# Shaping an antibody against acyl carrier protein

Our target is a bacterial acyl carrier protein, with this sequence: METITRKKIEQSCLQTIAVEMGLKSNDLNTEMNLRDDLDIVSLDAMNIIMALEDEFKIEADIETVLEMQKVSDIIDHLEIRINS

We start from this antibody Fv, numbered sequentially along each chain: VH: QITLKESGPTLVKPTQTLTLTCTFSGFSLSTTLMEVSWIRQPPGKALEWLASIDYDDDKSYNPSLKSRLTVTKDTSKNQVVLTMTNMDPVDTATYYCARIDGTYMDYWGQGTLVTVSS VL: DIQMTQSPSSLSTSVGDRVTITCRASQDIRKYLAWYQQKPGKAPKLLIYDASKLQSGVASRFSGSGSGTDFTFTISSLQPEDVATYFCQQAYSDSLTFGQGTKLEIK

Structure prediction before any mutation:
């Protein structure tokens, strides 16, 4: 039984952020700071989380996700939740 | 305009090592989510994925062939190199390189036929 | 490895007919499936990605559907230039795999 890869999780996360923030996913990277680099505020974060929850059929802990600082922190969390 | 082209020997002998180079233009492996993938196709048969290398220097290999494969890149030259050791006549195939933008192979090279024969 | 089984292996039909090809995955691959067209002597061309999305520049007579394990590729009205072999490919796992192909011919 094969599991979804971190690369697919990364792609989906970057594409979702790009859609919600009106950016190109190719201009993003996983080390970007959500607030400082991407100007992601609470409403944006909620929309991003809802889209990722739907895509991966998971229920994210919203308070934990809102404390995250980098794109890579979201990807790390998703990888754990998807594979648990 | 995005193009990829495979180059290397067209005839190798059994046990020899095959080295193929993919030279591409119109995109860079420094761009997030870009990958280059190698795929082969024996005459009249199905496509078989071999290896991929991405913008972050992550490499992935077909598990059944992993011990024989190495993929590397030179981002400044827009090149990806595949090495396949211990070639056998069953490895005779057309070898393609292709771009992956995120998940799927959206641009392919024309392919190069590699014949493995004594 | 995730096995991709295409059906039928070959198909011969008439211009204007509706063509249906199926692809079954050995496990749930969600929507991570592509369809490629390969004409004789040429490299494959991406037609459909994410199971149902049409690649840019691809004719609207081509479509795809399905999720999970069962996927369908359709040509609504076969044209002479659609003579080719069609492949499905899963991109769910790092170990990418293709179906065996379906050779489409015109009667």
């Amino acid at each position: 039984m094969e599991t979804i890869t971190r690369k697919k999780i990364e792609q989906s996360c970057l594409q979702t952020i790009a859609v919600e923030m009106g950016l190109k996913s190719n201009d993003l990277n996983t080390e970007m700071n959500l607030r400082d680099d991407l100007d992601i505020v609470s409403l944006d974060a909620m929309n991003i989380i809802m889209a990722l929850e739907d895509e991966f059929k998971i229920e994210a802990d919203i308070e934990t996700v809102l404390e995250m600082q980098k794109v890579s922190d979201i990807i790390d969390h998703l990888e754990i939740r998807i594979n648990s | 305009q995005i193009t990829l082209k495979e180059s290397g020997p067209t005839l190798v002998k059994p046990t020899q090592t095959l080295t193929l180079t993919c030279t591409f233009s119109g995109f860079s492996l420094s761009t997030t989510l870009m990958e280059v993938s190698w795929i082969r196709q024996p005459p009249g048969k199905a496509l078989e994925w071999l290896a991929s290398i991405d913008y972050d220097d992550d490499k992935s290999y077909n598990p059944s062939l992993k011990s024989r494969l190495t993929v590397t890149k030179d981002t400044s030259k827009n090149q990806v190199v595949l090495t396949m050791t211990n070639m056998d006549p069953v490895d005779t195939a057309t070898y393609y390189c292709a771009r992956i933008d995120g998940t799927y192979m959206d641009y392919w090279g024309q392919g190069t036929l590699v014949t493995v024969s004594s | 490895d995730i096995q991709m089984t295409q059906s039928p292996s070959s198909l011969s039909t008439s211009v204007g007919d509706r063509v249906t090809i199926t692809c079954r995955a050995s496990q749930d691959i969600r929507k991570y499936l592509a369809w490629y067209q390969q004409k004789p002597g040429k490299a494959p061309k991406l037609l459909i990605y994410d199971a149902s999305k049409l690649q840019s520049g691809v004719a609207s007579r081509f479509s795809g559907s399905g999720s999970g394990t069962d996927f369908t590729f359709t040509i609504s009205s076969l044209q002479p230039e659609d003579v080719a072999t069609y492949f499905c490919q899963q991109a769910y796992s790092d170990s990418l795999t293709f179906g065996q192909g379906t050779k489409l011919e015109i009667k």

All the structures and binding effects we discuss are model predictions, and none is an experimental finding.

## 1. VL p.Ser93Thr

Let's begin in CDR-L3, where VL Ser93 rests against target Glu2. Threonine keeps the hydroxyl and adds a methyl group.

The mutant ranks about the same as the starting design, so we keep serine. Threonine only grazes target Glu2 and Thr3, while contacts elsewhere come and go, perhaps cancelling out.

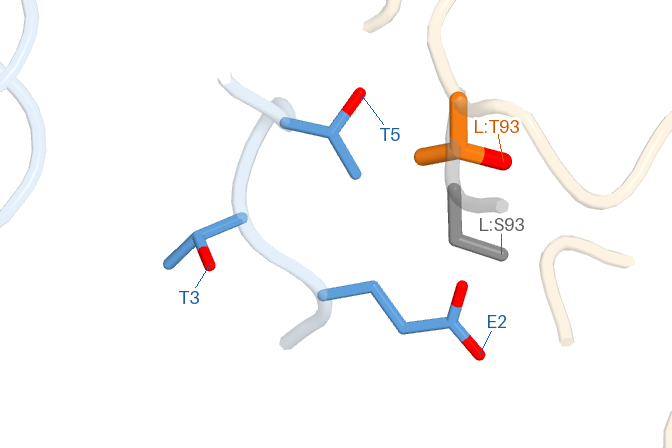
VL p.Ser93Thr near target Glu2, Thr3 and Thr5, with the old side chain gray, the new one orange and target residues blue. Each close-up shows one of several predicted models, with close polar atoms joined by dashes; the description keeps to bonds found in a majority of the models.

## 2. VH p.Tyr55Phe

Over in CDR-H2, VH Tyr55 hydrogen-bonds to target Glu10. What happens if we keep its ring and remove its hydroxyl?

The design ranks worse, and tyrosine stays. Phenylalanine finds no stable contact with the target, which suggests that the hydroxyl, a good donor for a carboxylate, is what earns this residue its place.

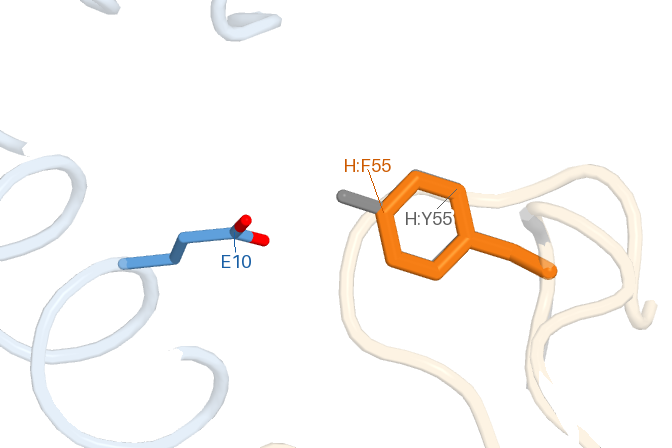
VH p.Tyr55Phe, shown with target Glu10.

## 3. VH p.Leu33His

VH Leu33, in CDR-H1, lies against Gln11 and Leu14 on a target helix. We replace it with histidine, a polar ring.

Predicted binding is far weaker, so we keep leucine. No reliable pose emerges for this mutant, leaving us no contacts to interpret. Possibly histidine is a poor partner for the nonpolar target Leu14.

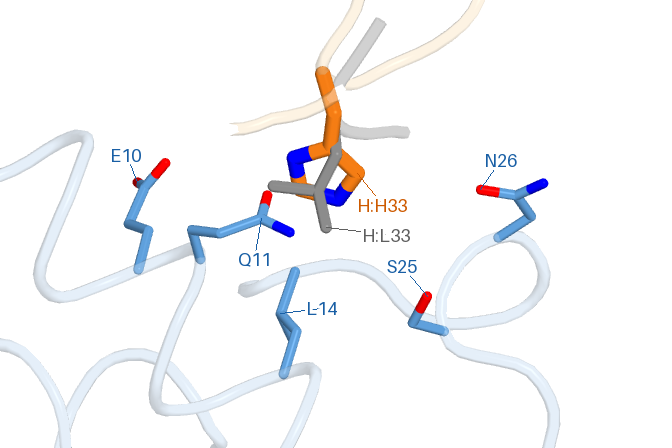
VH p.Leu33His, with target Glu10, Gln11 and Leu14.

## 4. VH p.Thr32Ser

Next door, VH Thr32 hydrogen-bonds through its backbone to target Asn26. It also leans on target Leu28 and bonds to that residue's backbone. Serine takes away one methyl group.

This mutant ranks worse and is set aside. Both hydrogen bonds survive, but the packing against target Leu28 goes, and VH Asp56 comes close to the like-charged target Glu10. The methyl probably provides useful nonpolar contact.

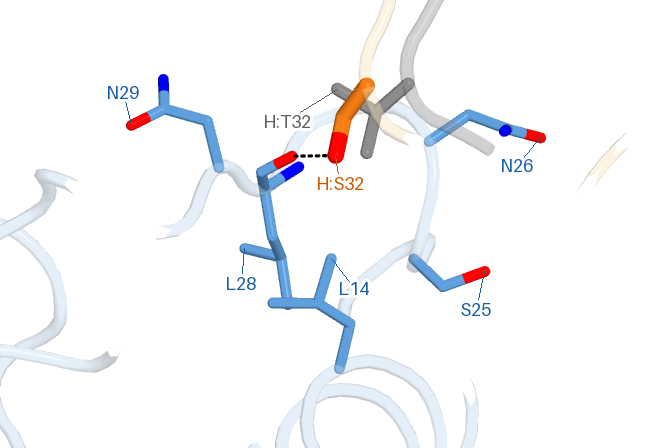
VH p.Thr32Ser, with target Asn26, Leu28 and their neighbours.

## 5. VH p.Thr103Glu

Now to CDR-H3, where VH Thr103 touches target Lys8 and hydrogen-bonds to target Gln11. Glutamate brings extra length and a negative charge.

The ranking is essentially unchanged, and threonine remains. Glutamate trades both contacts for packing against target Lys7. You might expect a salt bridge with lysines so near, but none appears, and the trade seems even.

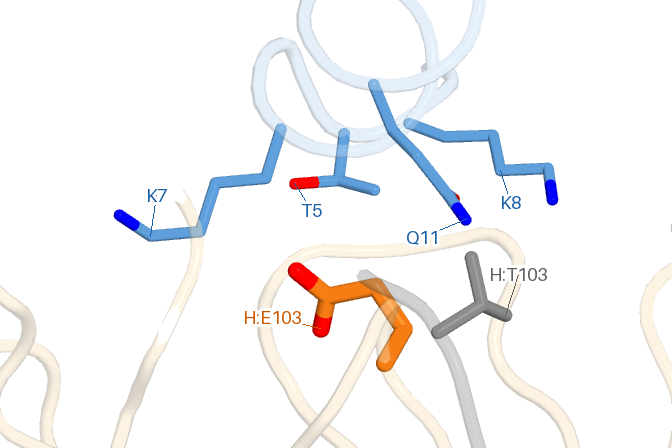
VH p.Thr103Glu among target Lys7, Lys8 and Gln11.

## 6. VH p.Leu33Phe

We return to VH Leu33 and its partners, target Gln11 and Leu14. This replacement is hydrophobic too, but larger and flat.

It ranks worse, so leucine holds. Phenylalanine touches both partners and target Glu10, yet hydrogen bonds vanish from VH Thr32 to target Leu28, VH Tyr55 to target Glu10, and VL Asp94 to target Thr5. The ring may be nudging the interface out of alignment.

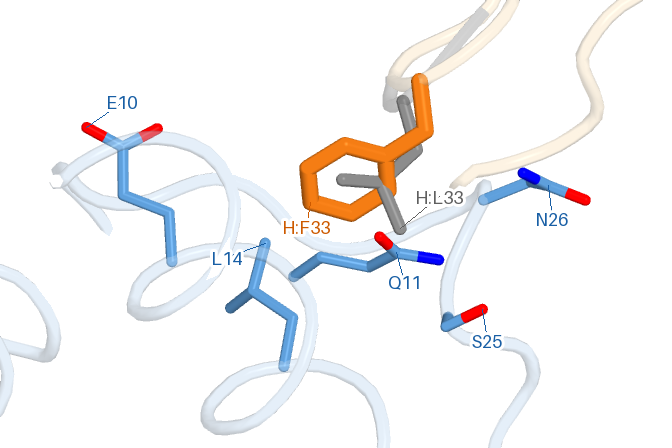
VH p.Leu33Phe beside target Glu10, Gln11 and Leu14.

## 7. VL p.Ala91Ser

VL Ala91, in CDR-L3, has no lasting contact with the target. Serine adds a hydroxyl to this small side chain.

The mutant ranks better and becomes the best design so far. Serine merely brushes target Thr5, and that leaves the gain unexplained. An effect on the loop's shape is possible, but only a guess.

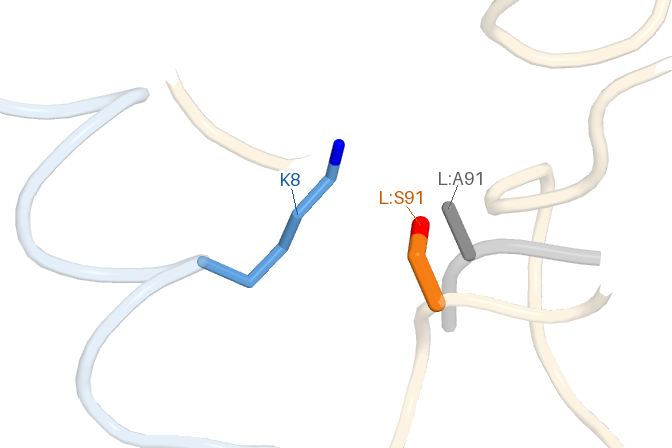
VL p.Ala91Ser, shown with target Lys8.

## 8. VL p.Arg30Leu

With VL Ser91 in place, we move to CDR-L1. VL Arg30 lies against target Phe56 and hydrogen-bonds to its backbone. Leucine is shorter, branched and uncharged.

This design is predicted to bind more tightly, and we carry the replacement forward. The hydrogen bond goes, but leucine touches both target Phe56 and Lys57. VL Tyr32 also gains contact with target Phe56, and VH Thr32 packs against target Asn26. An aliphatic group plausibly suits an aromatic ring beside a lysine better than another positive charge does.

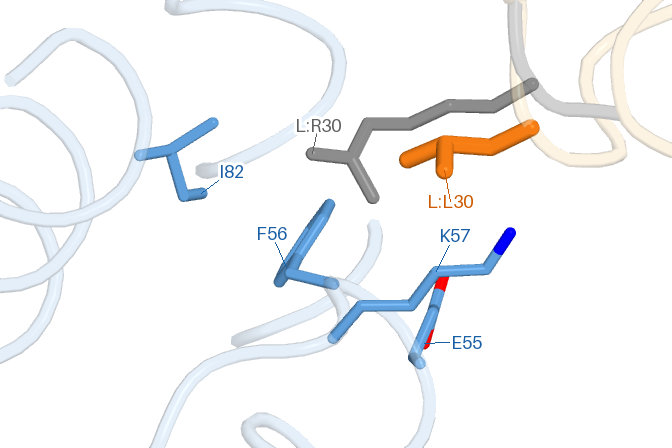
VL p.Arg30Leu, with target Glu55, Phe56 and Lys57.

## 9. VL p.Tyr32Val

In the same loop, VL Tyr32 now touches target Lys8 and Phe56 and hydrogen-bonds to target Glu55. Suppose we swap it for the much smaller valine.

The result ranks better, making this the best design so far. Valine retains only the contact with target Lys8, while VH Thr103 leaves that lysine and hydrogen-bonds to target Gln11. The direct contacts don't account for the improvement, though removing the ring may let neighbouring loops settle more comfortably.

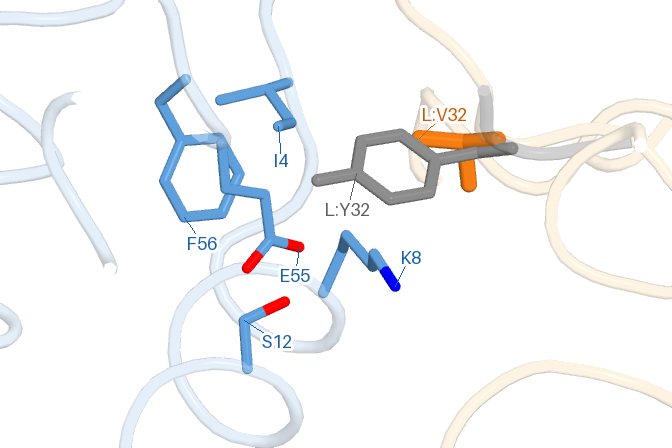
VL p.Tyr32Val, with target Lys8, Glu55 and Phe56.

## 10. VL p.Leu30Tyr

VL Leu30 sits against target Phe56. Tyrosine would place one aromatic ring next to another.

Against the best design so far, this ranks far worse, and we retain leucine. Tyrosine still reaches target Phe56, but VH Asp101 loses its hydrogen bond to target Asn26. Since leucine also outranks arginine, this spot seems to prefer a compact nonpolar side chain.

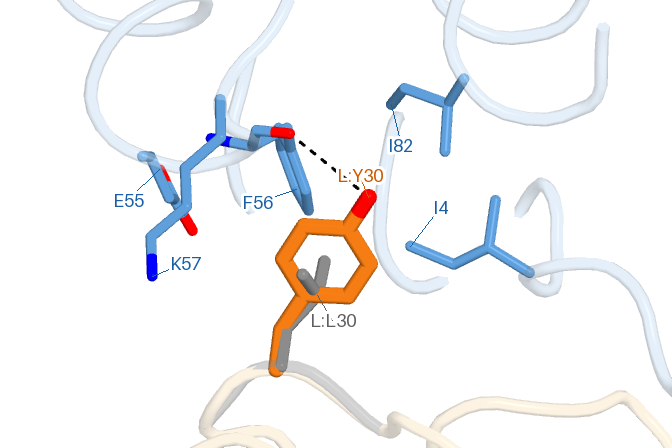
VL p.Leu30Tyr near target Phe56 and Lys57.

## 11. VH p.Thr32Ile

Back in CDR-H1, VH Thr32 both touches and hydrogen-bonds to target Asn26 and Leu28. Isoleucine keeps the branching and puts an ethyl group where the hydroxyl is.

The mutant is predicted to bind far more weakly, so threonine stays. Isoleucine meets target Leu14 and Asn29 instead, without either hydrogen bond, and VH Thr31 and Asp101 both let go of target Asn26. Together with the serine result, this suggests that the position needs both hydroxyl and methyl.

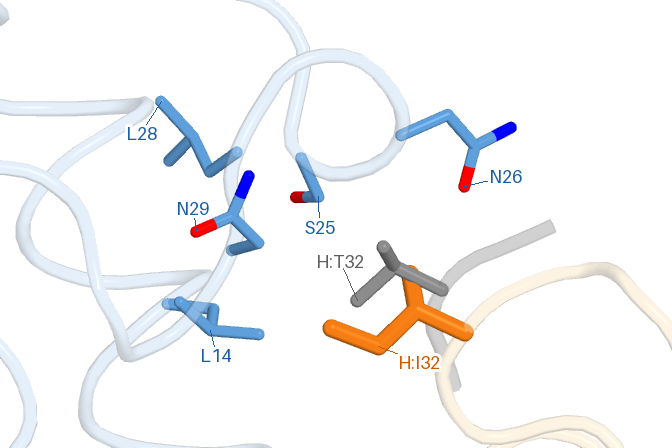
VH p.Thr32Ile, with target Leu14, Asn26, Leu28 and Asn29.

## 12. VH p.Leu33Phe

Here phenylalanine comes up again, now alongside our VL replacements. In this background, VH Leu33 touches target Glu10, Gln11 and Leu14.

This time the mutant ranks far worse, and we drop it. The ring reaches the same residues, but VH Thr31 and Thr32 lose their hold on target Asn26. Once more, the likely cost of bulk is paid by other contacts.

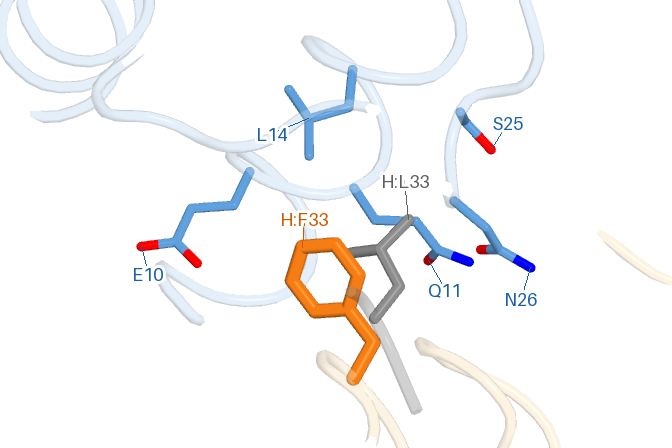
VH p.Leu33Phe, with target Glu10, Gln11, Leu14 and Asn26.

## 13. VH p.Glu35Ile

VH Glu35, also in CDR-H1, lies alongside target Lys7 and forms a salt bridge with it. Isoleucine substitutes hydrocarbon for the acid.

Far weaker binding is predicted, and glutamate keeps its place. Isoleucine only skims target Gln11, and contacts rearrange widely: VH Thr32 releases target Asn26, while salt bridges appear from VL Asp28 to target Lys57 and from VL Lys31 to target Asp54. These apparently cannot make up for the original charge pair and the pose it supports.

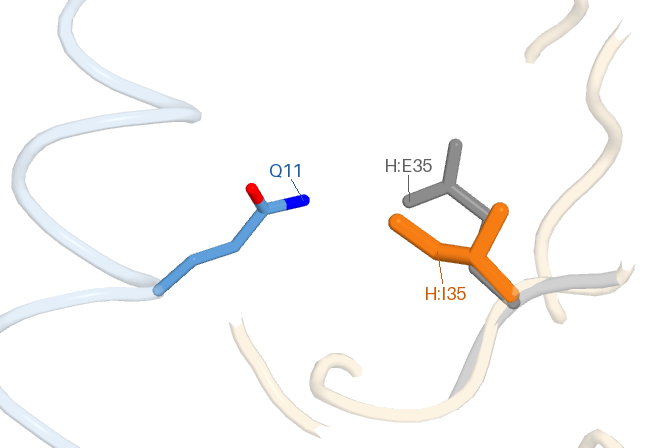
VH p.Glu35Ile near target Gln11, with the old binder superimposed on the new pose.

## 14. VH p.Leu33Glu

What about a charge at VH Leu33? Glutamate puts a carboxylate where leucine meets target Glu10, Gln11 and Leu14.

The design ranks far worse, so leucine remains. Glutamate abandons those partners and only faintly contacts target Leu28 and Asn29, while VH Thr31 and Thr32 lose target Asn26. Repulsion from target Glu10 and the loss of hydrophobic packing probably both contribute.

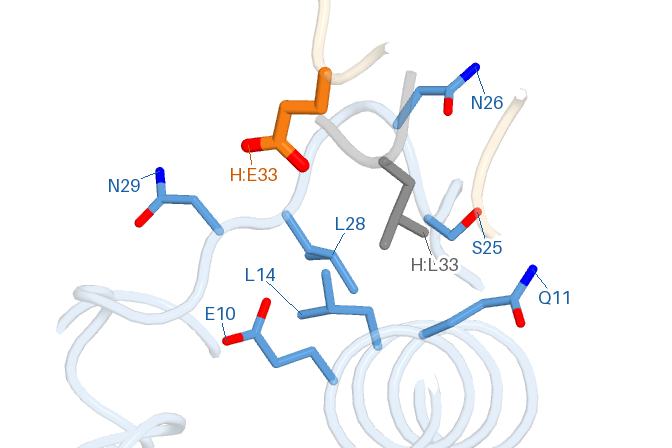
VH p.Leu33Glu, with target Glu10, Leu14, Leu28 and Asn29.

## 15. VL p.Tyr92Ile

In CDR-L3, VL Tyr92 covers target Thr3 and Ile4, and its backbone hydrogen-bonds to the backbone of target Thr5. Isoleucine exchanges the ring for a shorter, branched chain.

This replacement ranks far worse and is not kept. Of those contacts, only target Ile4 remains. VL Asp50 also loses its salt bridge to target Lys8, and VH Leu33 parts from target Glu10. The broad ring may help hold the two backbones in register.

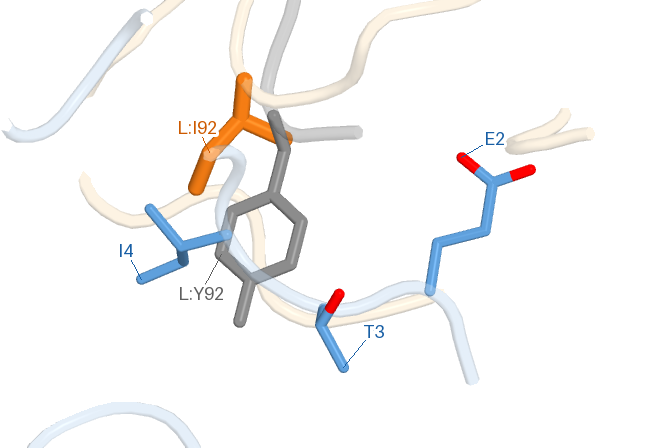
VL p.Tyr92Ile beside target Glu2, Thr3 and Ile4.

## What this target wants from a binder

The best design overall carries VL p.Ala91Ser + p.Arg30Leu + p.Tyr32Val. It ranks far better than the start, and its interface is predicted with confidence.

Here is its sequence: VH: QITLKESGPTLVKPTQTLTLTCTFSGFSLSTTLMEVSWIRQPPGKALEWLASIDYDDDKSYNPSLKSRLTVTKDTSKNQVVLTMTNMDPVDTATYYCARIDGTYMDYWGQGTLVTVSS VL: DIQMTQSPSSLSTSVGDRVTITCRASQDILKVLAWYQQKPGKAPKLLIYDASKLQSGVASRFSGSGSGTDFTFTISSLQPEDVATYFCQQSYSDSLTFGQGTKLEIK

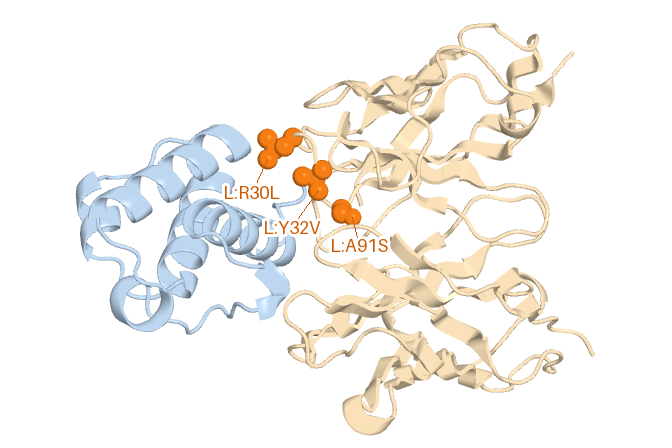
The whole final complex, with the target pale blue, the binder pale orange and the side chains that differ from the start as orange spheres.

So what should you take away? In VH, the predictions favor a precise fit. Thr32 offers hydrogen bonds and packing to target Asn26 and Leu28, and Leu33 supplies a medium-sized aliphatic group beside target Leu14. An acid at VH 35 pairs with target Lys7, and a tyrosine hydroxyl at VH 55 meets target Glu10.

In VL, they favor compact nonpolar side chains: leucine at 30 against target Phe56, and valine at 32 against target Lys8. They also prefer tyrosine at VL 92, along the target's N-terminal stretch, and serine at VL 91, for unclear reasons. VL 93 and VH 103 each tolerate the one alternative tried.

To follow these predictions, avoid rings or a negative charge at VH 33, and arginine or tyrosine at VL 30. Don't strip the hydroxyls from VH 32 and 55, the methyl from VH 32, the charge from VH 35 or the ring from VL 92. And watch the contacts around target Asn26, because a bulkier replacement can keep its own partners while those are lost.